The target is a PAS domain-containing protein from Phascolarctobacterium.

Target sequence: QDAGLQKQSDPSEKNSFSYQAQYLYDALVNSTDDYLYVCDVQSDVFHYPKTMVEEFALPGEYIKNAAAICGAKVHPDDQSAFLASNQEILDGRANIHYVEYRAQNKEGKWIWVRCRGQMQYNEQGEAILFAGFIKKLGENYKQQLP

Starting binder sequence: SIEELIKDLEQLIKDFEEMLEYIKELKKNPQLPPDYVKALTKIMVRQYMRAVRRFIRKVEKYLAQ

Co-folded model of the target and the binder:
Amino acid sequence: QDAGLQKQSDPSEKNSFSYQAQYLYDALVNSTDDYLYVCDVQSDVFHYPKTMVEEFALPGEYIKNAAAICGAKVHPDDQSAFLASNQEILDGRANIHYVEYRAQNKEGKWIWVRCRGQMQYNEQGEAILFAGFIKKLGENYKQQLP
Amino acid sequence: SIEELIKDLEQLIKDFEEMLEYIKELKKNPQLPPDYVKALTKIMVRQYMRAVRRFIRKVEKYLAQ
């Protein structure tokens, strides 16, 4: 039925690659050893994978005040870098986040992590999503030499 | 609608109570320097105030209709 074939299109039906965002996000989370995360910027709610929640004893997969909650786990020597990076994102001075710091896990060990993320904006220039990943680099990532 | 505004305000109150409880937890943590706790608290308050300003704008639009 050619008349019904490639009938067009309503703007809301622009492409055939359509899926529910939650299924795509879950698939990506499960495809990597890195901890993918996403933040709804307006509500300030972060989602973190269950494995990260368990490793770092987070209060749940969906948390508000993530910068403060995660910040409480940051090694004293890395706290200034953590604050500066968060301030840049909050001030809108950076769209791409990149910071390395030590975070204390549930066993009390200091684990180097690399956090990367990117801000997404709507057509009005408002920040709507911030998403990225956290890579575990290990305890000995940066060793002090004698 | 007024029902939506009531729901939004209830959420703001809940969020503020959660923030207060977490500030208390930060203050009790002996590994956190006082200036760092202050900085983390400022981050939390800043995010909350964004939500409050959004709520105020919604109320203003409702009253203008």

All structures and changes in binding described here were computed, and none was measured.

## Trial 1: Y22V

The mutation Y22V, in the binder's first helix, was computed to be favorable. Tyr22 had rested against the target's Ala68 and Ile69, whereas Val22 kept Ile69 and touched Asn65 in place of Ala68. A compact nonpolar side chain may fit this surface more easily than a large aromatic ring. Val22 was carried forward.

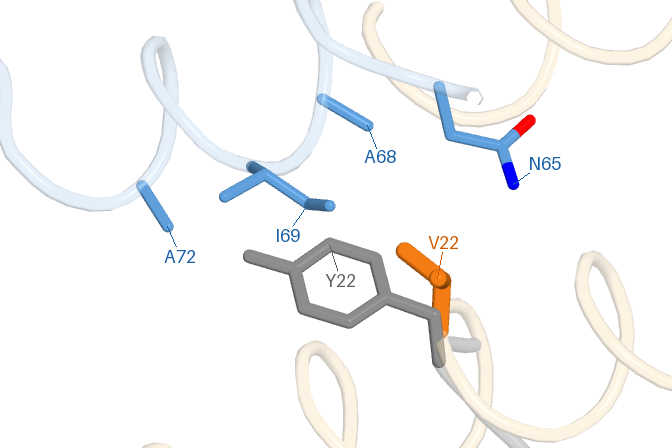
Y22V, with the old side chain in gray, the new one in orange, and target residues Asn65, Ala68, Ile69 and Ala72 in blue. In every panel, a dashed line is a polar contact in that particular model; the text counts only contacts that most of the models share.

## Trial 2: L40N and I43V

With L40N and I43V together in the second helix, predicted affinity fell steeply. In the best design so far, Leu40 lay against the target's Ala68 and Gly71, and Ile43 against its Leu90. The mutant could not be placed reliably on the target. Putting a polar amide on a nonpolar patch is a plausible cause, but its effect could not be separated from that of shortening Ile43.

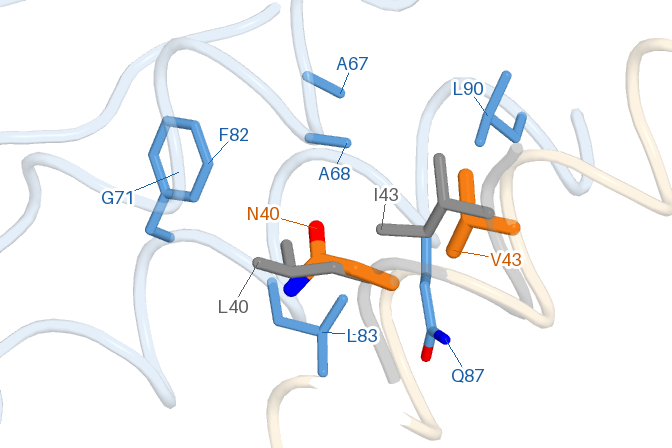
L40N and I43V, shown with target residues including Ala68, Gly71, Leu83 and Leu90.

## Trial 3: L40Y

On its own, L40Y came out far behind in the prediction. Again the model found no convincing arrangement of the complex. The target's Ala68 and Gly71 let a neighboring helix approach closely, and leucine may suit the remaining space in both size and greasiness, while tyrosine is bulkier and carries a polar hydroxyl. Leu40 stayed.

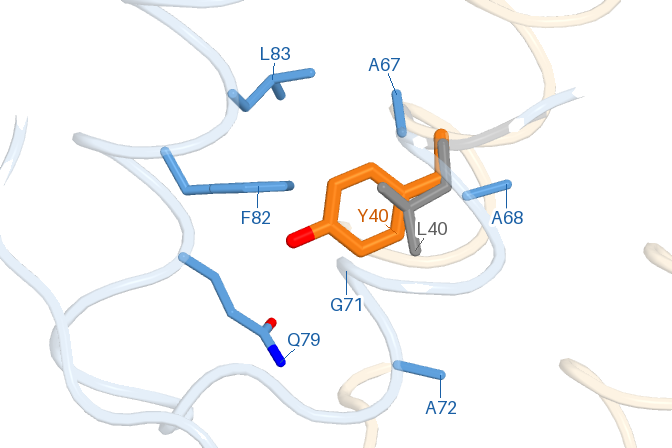
L40Y, with target Ala68, Gly71 and surrounding residues.

## Trial 4: I43V and R54E

The pairing of I43V with R54E was predicted to be deleterious. Val43 still reached the target's Leu90. Arg54, farther along the second helix, had leaned on the target's loop residue Gln42 and hydrogen-bonded to its backbone, but Glu54 made no lasting contact. Glutamate is shorter and cannot donate a hydrogen bond as arginine does, which could explain the decline, though the smaller valine may have contributed. Neither mutation was kept.

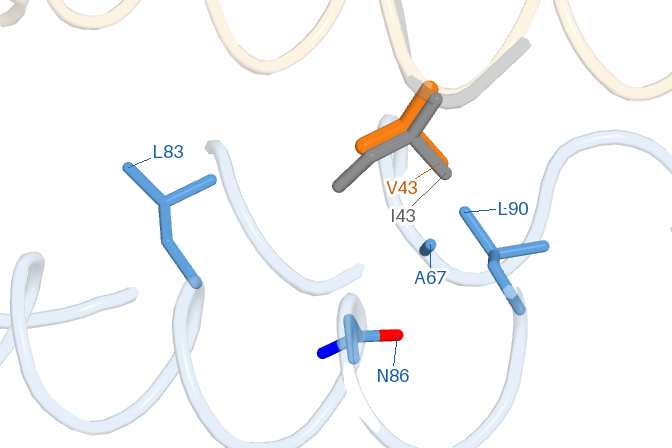
I43V, with target residues Ala67, Leu83, Asn86 and Leu90.

## Trial 5: D15L

D15L, in the first helix, was computed to be strongly unfavorable. Asp15 had formed a salt bridge with Lys64 in a target loop. Leu15 still touched that lysine but could not pair with its charge. The binder's Glu18 took up a salt bridge with Lys64, apparently without making up the loss. This suggested that the acid at position 15 mattered more than simple contact, and Asp15 was retained.

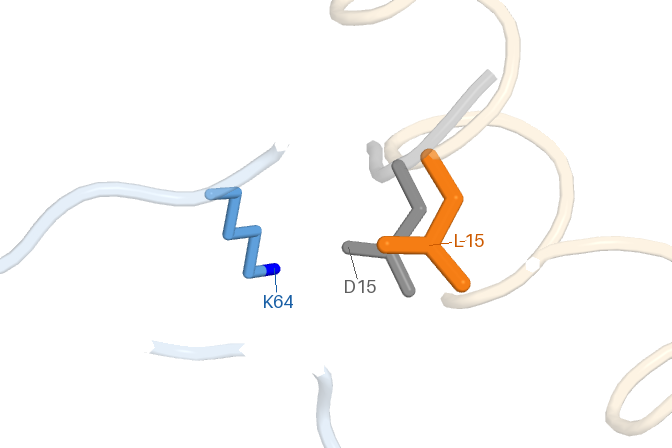
D15L and the target's Lys64.

## Trial 6: A39M and I43V

A design carrying A39M and I43V came out behind in the prediction. Both second-helix positions kept their target partners, with Met39 against Leu83 and Val43 against Leu90, so the contacts did not explain the result. Methionine might crowd a space that suited alanine, or valine might cover Leu90 less fully than isoleucine. The pair was discarded.

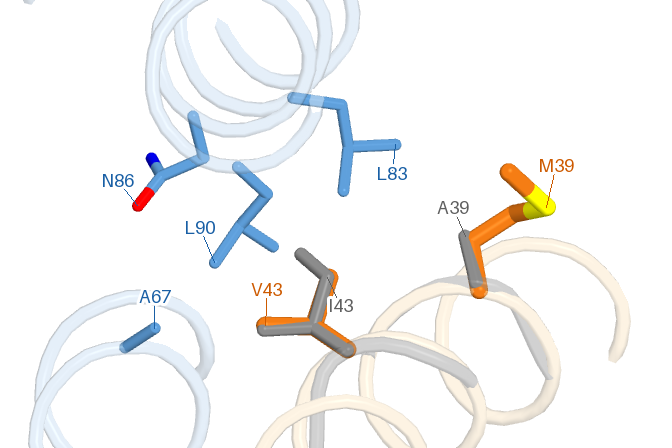
A39M and I43V, with target residues Ala67, Leu83, Asn86 and Leu90.

## Trial 7: L26K

Predicted affinity dropped sharply with L26K. Leu26, late in the first helix, had only grazed the target's Ala68 and Ala72, yet the lysine variant had no dependable modelled position on the target. A charge beside these nonpolar residues may be costly, or the leucine may help hold the binder's own helices together. Leu26 remained in place.

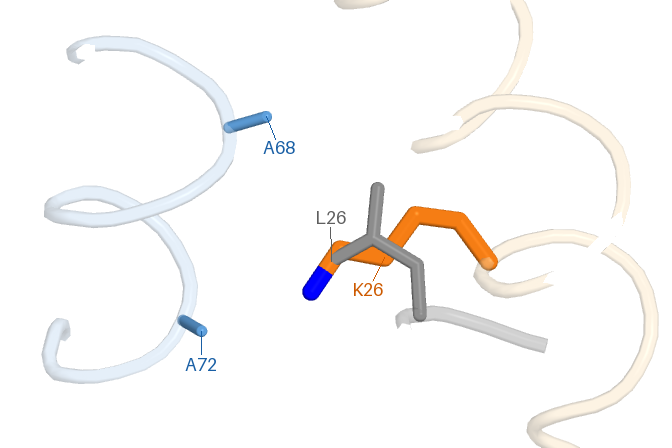
L26K, with target residues Ala68 and Ala72.

## Trial 8: P33L

P33L, in the loop joining the binder's helices, was computed to be unfavorable. Pro33 had just brushed the target's Gln79, while Leu33 hydrogen-bonded to it through the backbone. The binder's Gln31 also gained a backbone hydrogen bond to Gln79 and a contact with the target's Trp110, and its Tyr36 reached the target's Phe82. Farther away, binder Gln47 lost touch with target Leu90.

Removing the rigid proline may have loosened the loop and shifted how the binder sat. The added contacts brought no predicted benefit overall, and Pro33 was kept.

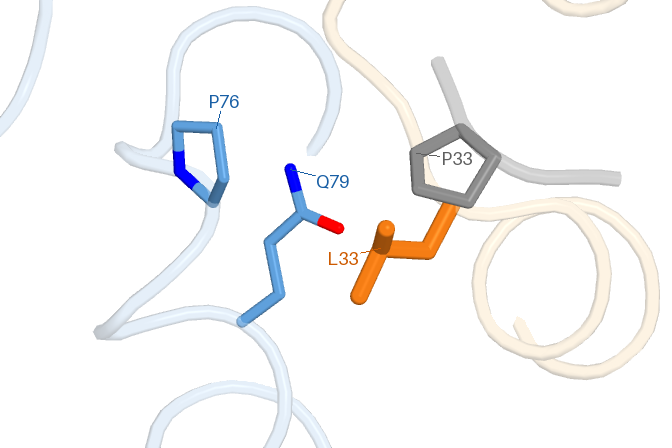
P33L, with target residues Pro76 and Gln79.

## Trial 9: A39I and R50S

Combining A39I with R50S was predicted to be highly deleterious. Ile39 met the target's Leu83, as alanine had. Arg50, also in the second helix, had made glancing contact with the target's Val41, and Ser50 had no consistent partner. These modest differences hardly accounted for so large a drop. Crowding at position 39 would fit the earlier methionine result, but both enlargements came with a second mutation, so that remained a guess. The best design so far was unchanged.

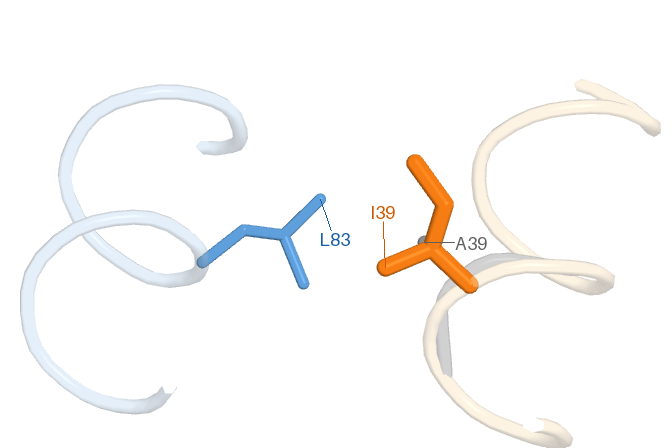
A39I and the target's Leu83.

## Trial 10: M44L and Y48Q

M44L and Y48Q, both in the second helix, were together predicted to be about neutral. Leu44 preserved methionine's contacts with the target's Asn65 and Ala68. Tyr48 had lain against the target's Lys64 and Asn65, hydrogen-bonding to the latter, while Gln48 made no persistent contact.

Elsewhere, binder Leu26 settled against target Ala68, and binder Leu40 reached target Leu83. The binder's Val22 lost the target's Ile69, and its Gln47 lost a hydrogen bond to the target's Asp44. Gains and losses may have roughly cancelled, and the mutations were not adopted.

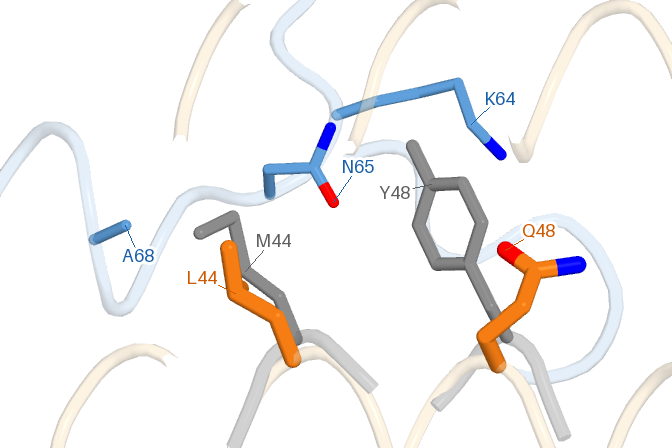
M44L and Y48Q, with target residues Lys64, Asn65 and Ala68.

## Trial 11: Q47I and A51K

Predicted affinity rose when Q47I and A51K were introduced one turn apart on the second helix. Gln47 had touched the target's Asp44 and Leu90 and hydrogen-bonded to Asp44. Ile47 gave up that bond but stayed against both residues, offering Leu90 a more hydrophobic neighbor. Ala51 had lacked a regular partner, whereas the longer Lys51 reached the target's loop residue Ser43 and hydrogen-bonded to its backbone.

Either better nonpolar packing or the new polar link could have produced the gain, since neither mutation was tested alone. Both joined Val22 in the best design so far.

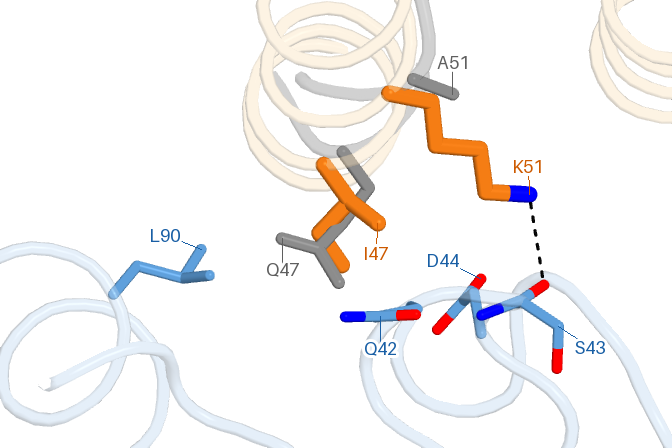
Q47I and A51K, with target residues Gln42, Ser43, Asp44 and Leu90.

## Trial 12: Y36I

The mutation Y36I left the design far behind in the prediction. Tyr36, near the start of the second helix, had spanned the target's Gly71, Gln79 and Leu83 and hydrogen-bonded to the backbone of Gly71. Ile36 retained only the contact with Gln79. It probably lacked both the reach of the ring and the hydroxyl that fastened it to the target, so tyrosine stayed.

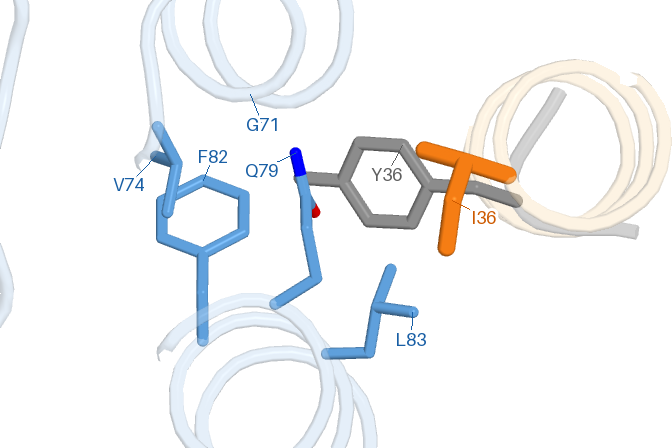
Y36I, with target residues including Gly71, Gln79 and Leu83.

## Trial 13: Y36R

At the same position, Y36R was computed to be very unfavorable. Arg36 hydrogen-bonded to the target's Gln79 and the backbone of Val74, and lay along Pro76 and Gln79, but it gave up tyrosine's hold on Gly71 and Leu83.

The rest of the helix appeared to shift. The binder's Ala39 left the target's Leu83, its Ile43 moved from Leu90 to Leu83, its Leu40 gained Ala72, and its Arg46 hydrogen-bonded to Gln87. Taken with the isoleucine result, this suggested that neither hydrophobicity nor hydrogen bonding alone could replace tyrosine's particular fit. Tyr36 was again retained.

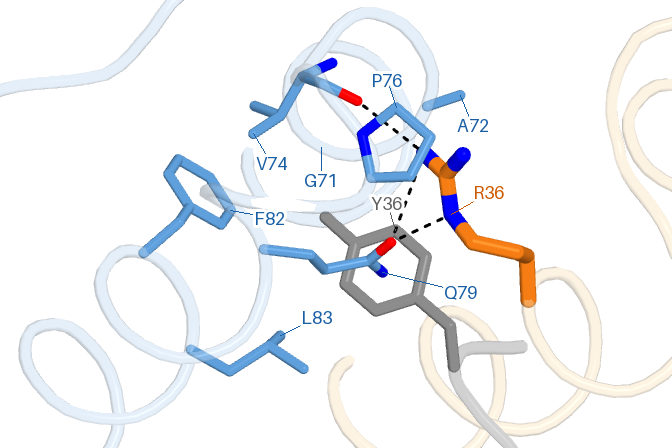
Y36R, with target residues including Gly71, Val74, Pro76, Gln79 and Leu83.

## Trial 14: Q31L

Q31L left predicted affinity essentially unchanged. Neither glutamine nor leucine at this position in the binder's loop stayed in contact with the target. The extra hydrophobic surface presumably had nothing to bury itself against, and the mutation was not carried forward.

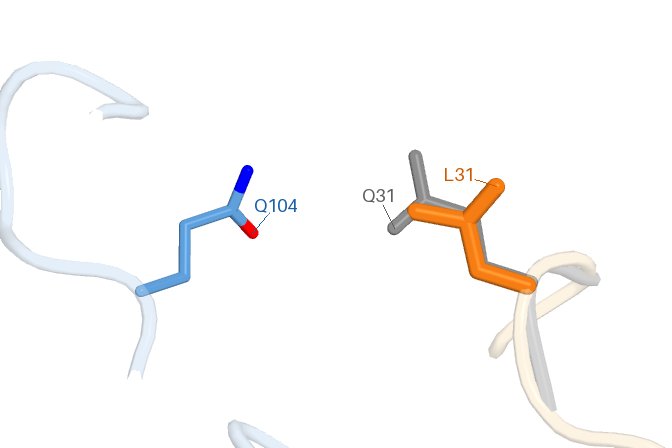
Q31L and the target's Gln104.

## Trial 15: R46K

The second-helix mutation R46K was predicted to be roughly neutral. Like arginine, Lys46 lay against the target's Leu90 and formed a salt bridge with Asp91, although it lacked arginine's hydrogen bond to the Leu90 backbone. A long, positively charged side chain therefore seemed sufficient here. With no gain from the swap, Arg46 stayed.

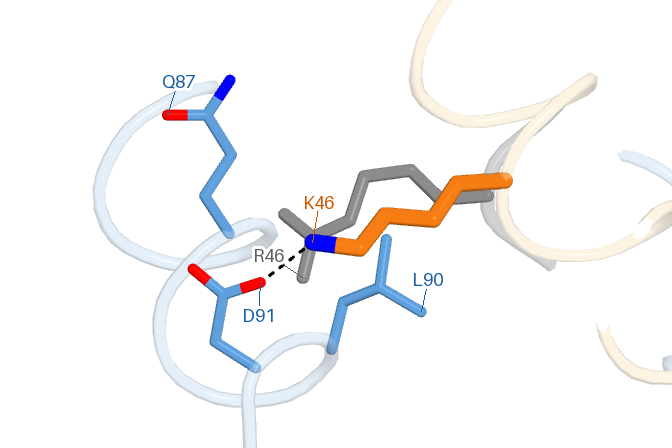
R46K, with target residues Gln87, Leu90 and Asp91.

## Trial 16: L40Y and F55Y

L40Y combined with F55Y came out far behind in the prediction, and no trustworthy model of the complex emerged. Leu40 had covered the target's Ala68 and Gly71, while Phe55, later in the second helix, had no stable contact with the target. L40Y alone had already had a similar effect on an earlier design, so it was the likely cause, and the effect of F55Y remained unknown. Both were set aside.

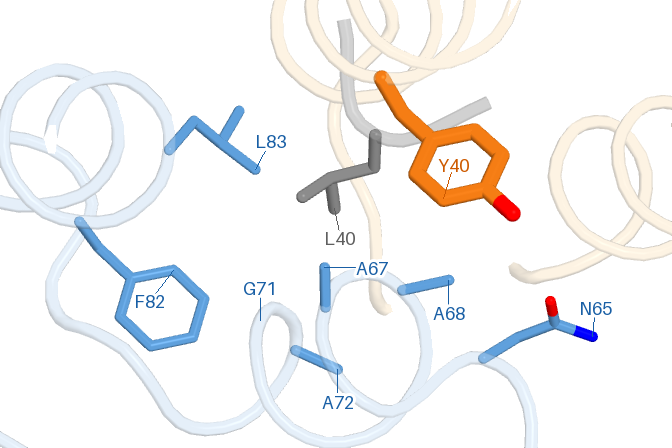
L40Y, with target residues including Ala68, Gly71, Ala72 and Leu83.

## The resulting design

The best design overall came from trial 11 and carried Y22V, Q47I and A51K. It came out far ahead of the starting binder in the prediction, with a confidently modelled interface.

Final binder sequence: SIEELIKDLEQLIKDFEEMLEVIKELKKNPQLPPDYVKALTKIMVRIYMRKVRRFIRKVEKYLAQ

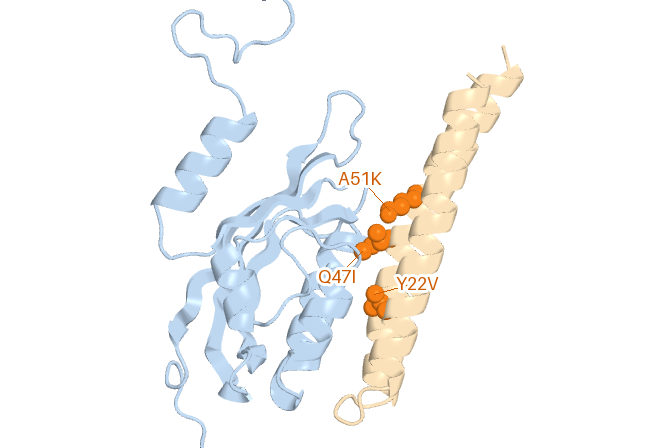
The final complex, with the target in pale blue, the binder in pale orange, and the side chains that differ from the start as orange spheres.

## What the predictions favored

The binder's second helix carried most of the interface. The predictions favored Tyr36, with its ring against the target's Gly71, Gln79 and Leu83 and its hydrogen bond to the Gly71 backbone, and Leu40 over the target's Ala68 and Gly71. Nonpolar side chains continued the surface, with Ala39 against target Leu83, Ile43 and Ile47 against Leu90, and Met44 against Asn65 and Ala68. In the first helix, valine was preferred to tyrosine at position 22, beside the target's Asn65 and Ile69.

Around this center, the favored design had an acid at position 15 for the target's Lys64, joined by Glu18, and arginine or lysine at position 46 for the target's Asp91. The long, basic Lys51 and Arg54 hydrogen-bonded to the target's backbone at Ser43 and Gln42, respectively, although neither they nor Ile47 was tested in isolation.

The predictions argued most clearly against replacing Tyr36, putting tyrosine at position 40, removing the charge of Asp15 or placing lysine at position 26, and less strongly against replacing Pro33. Asparagine at 40, larger residues at 39, valine at 43, serine at 50 and glutamate at 54 were disfavored only in combinations, so they called for more tentative caution.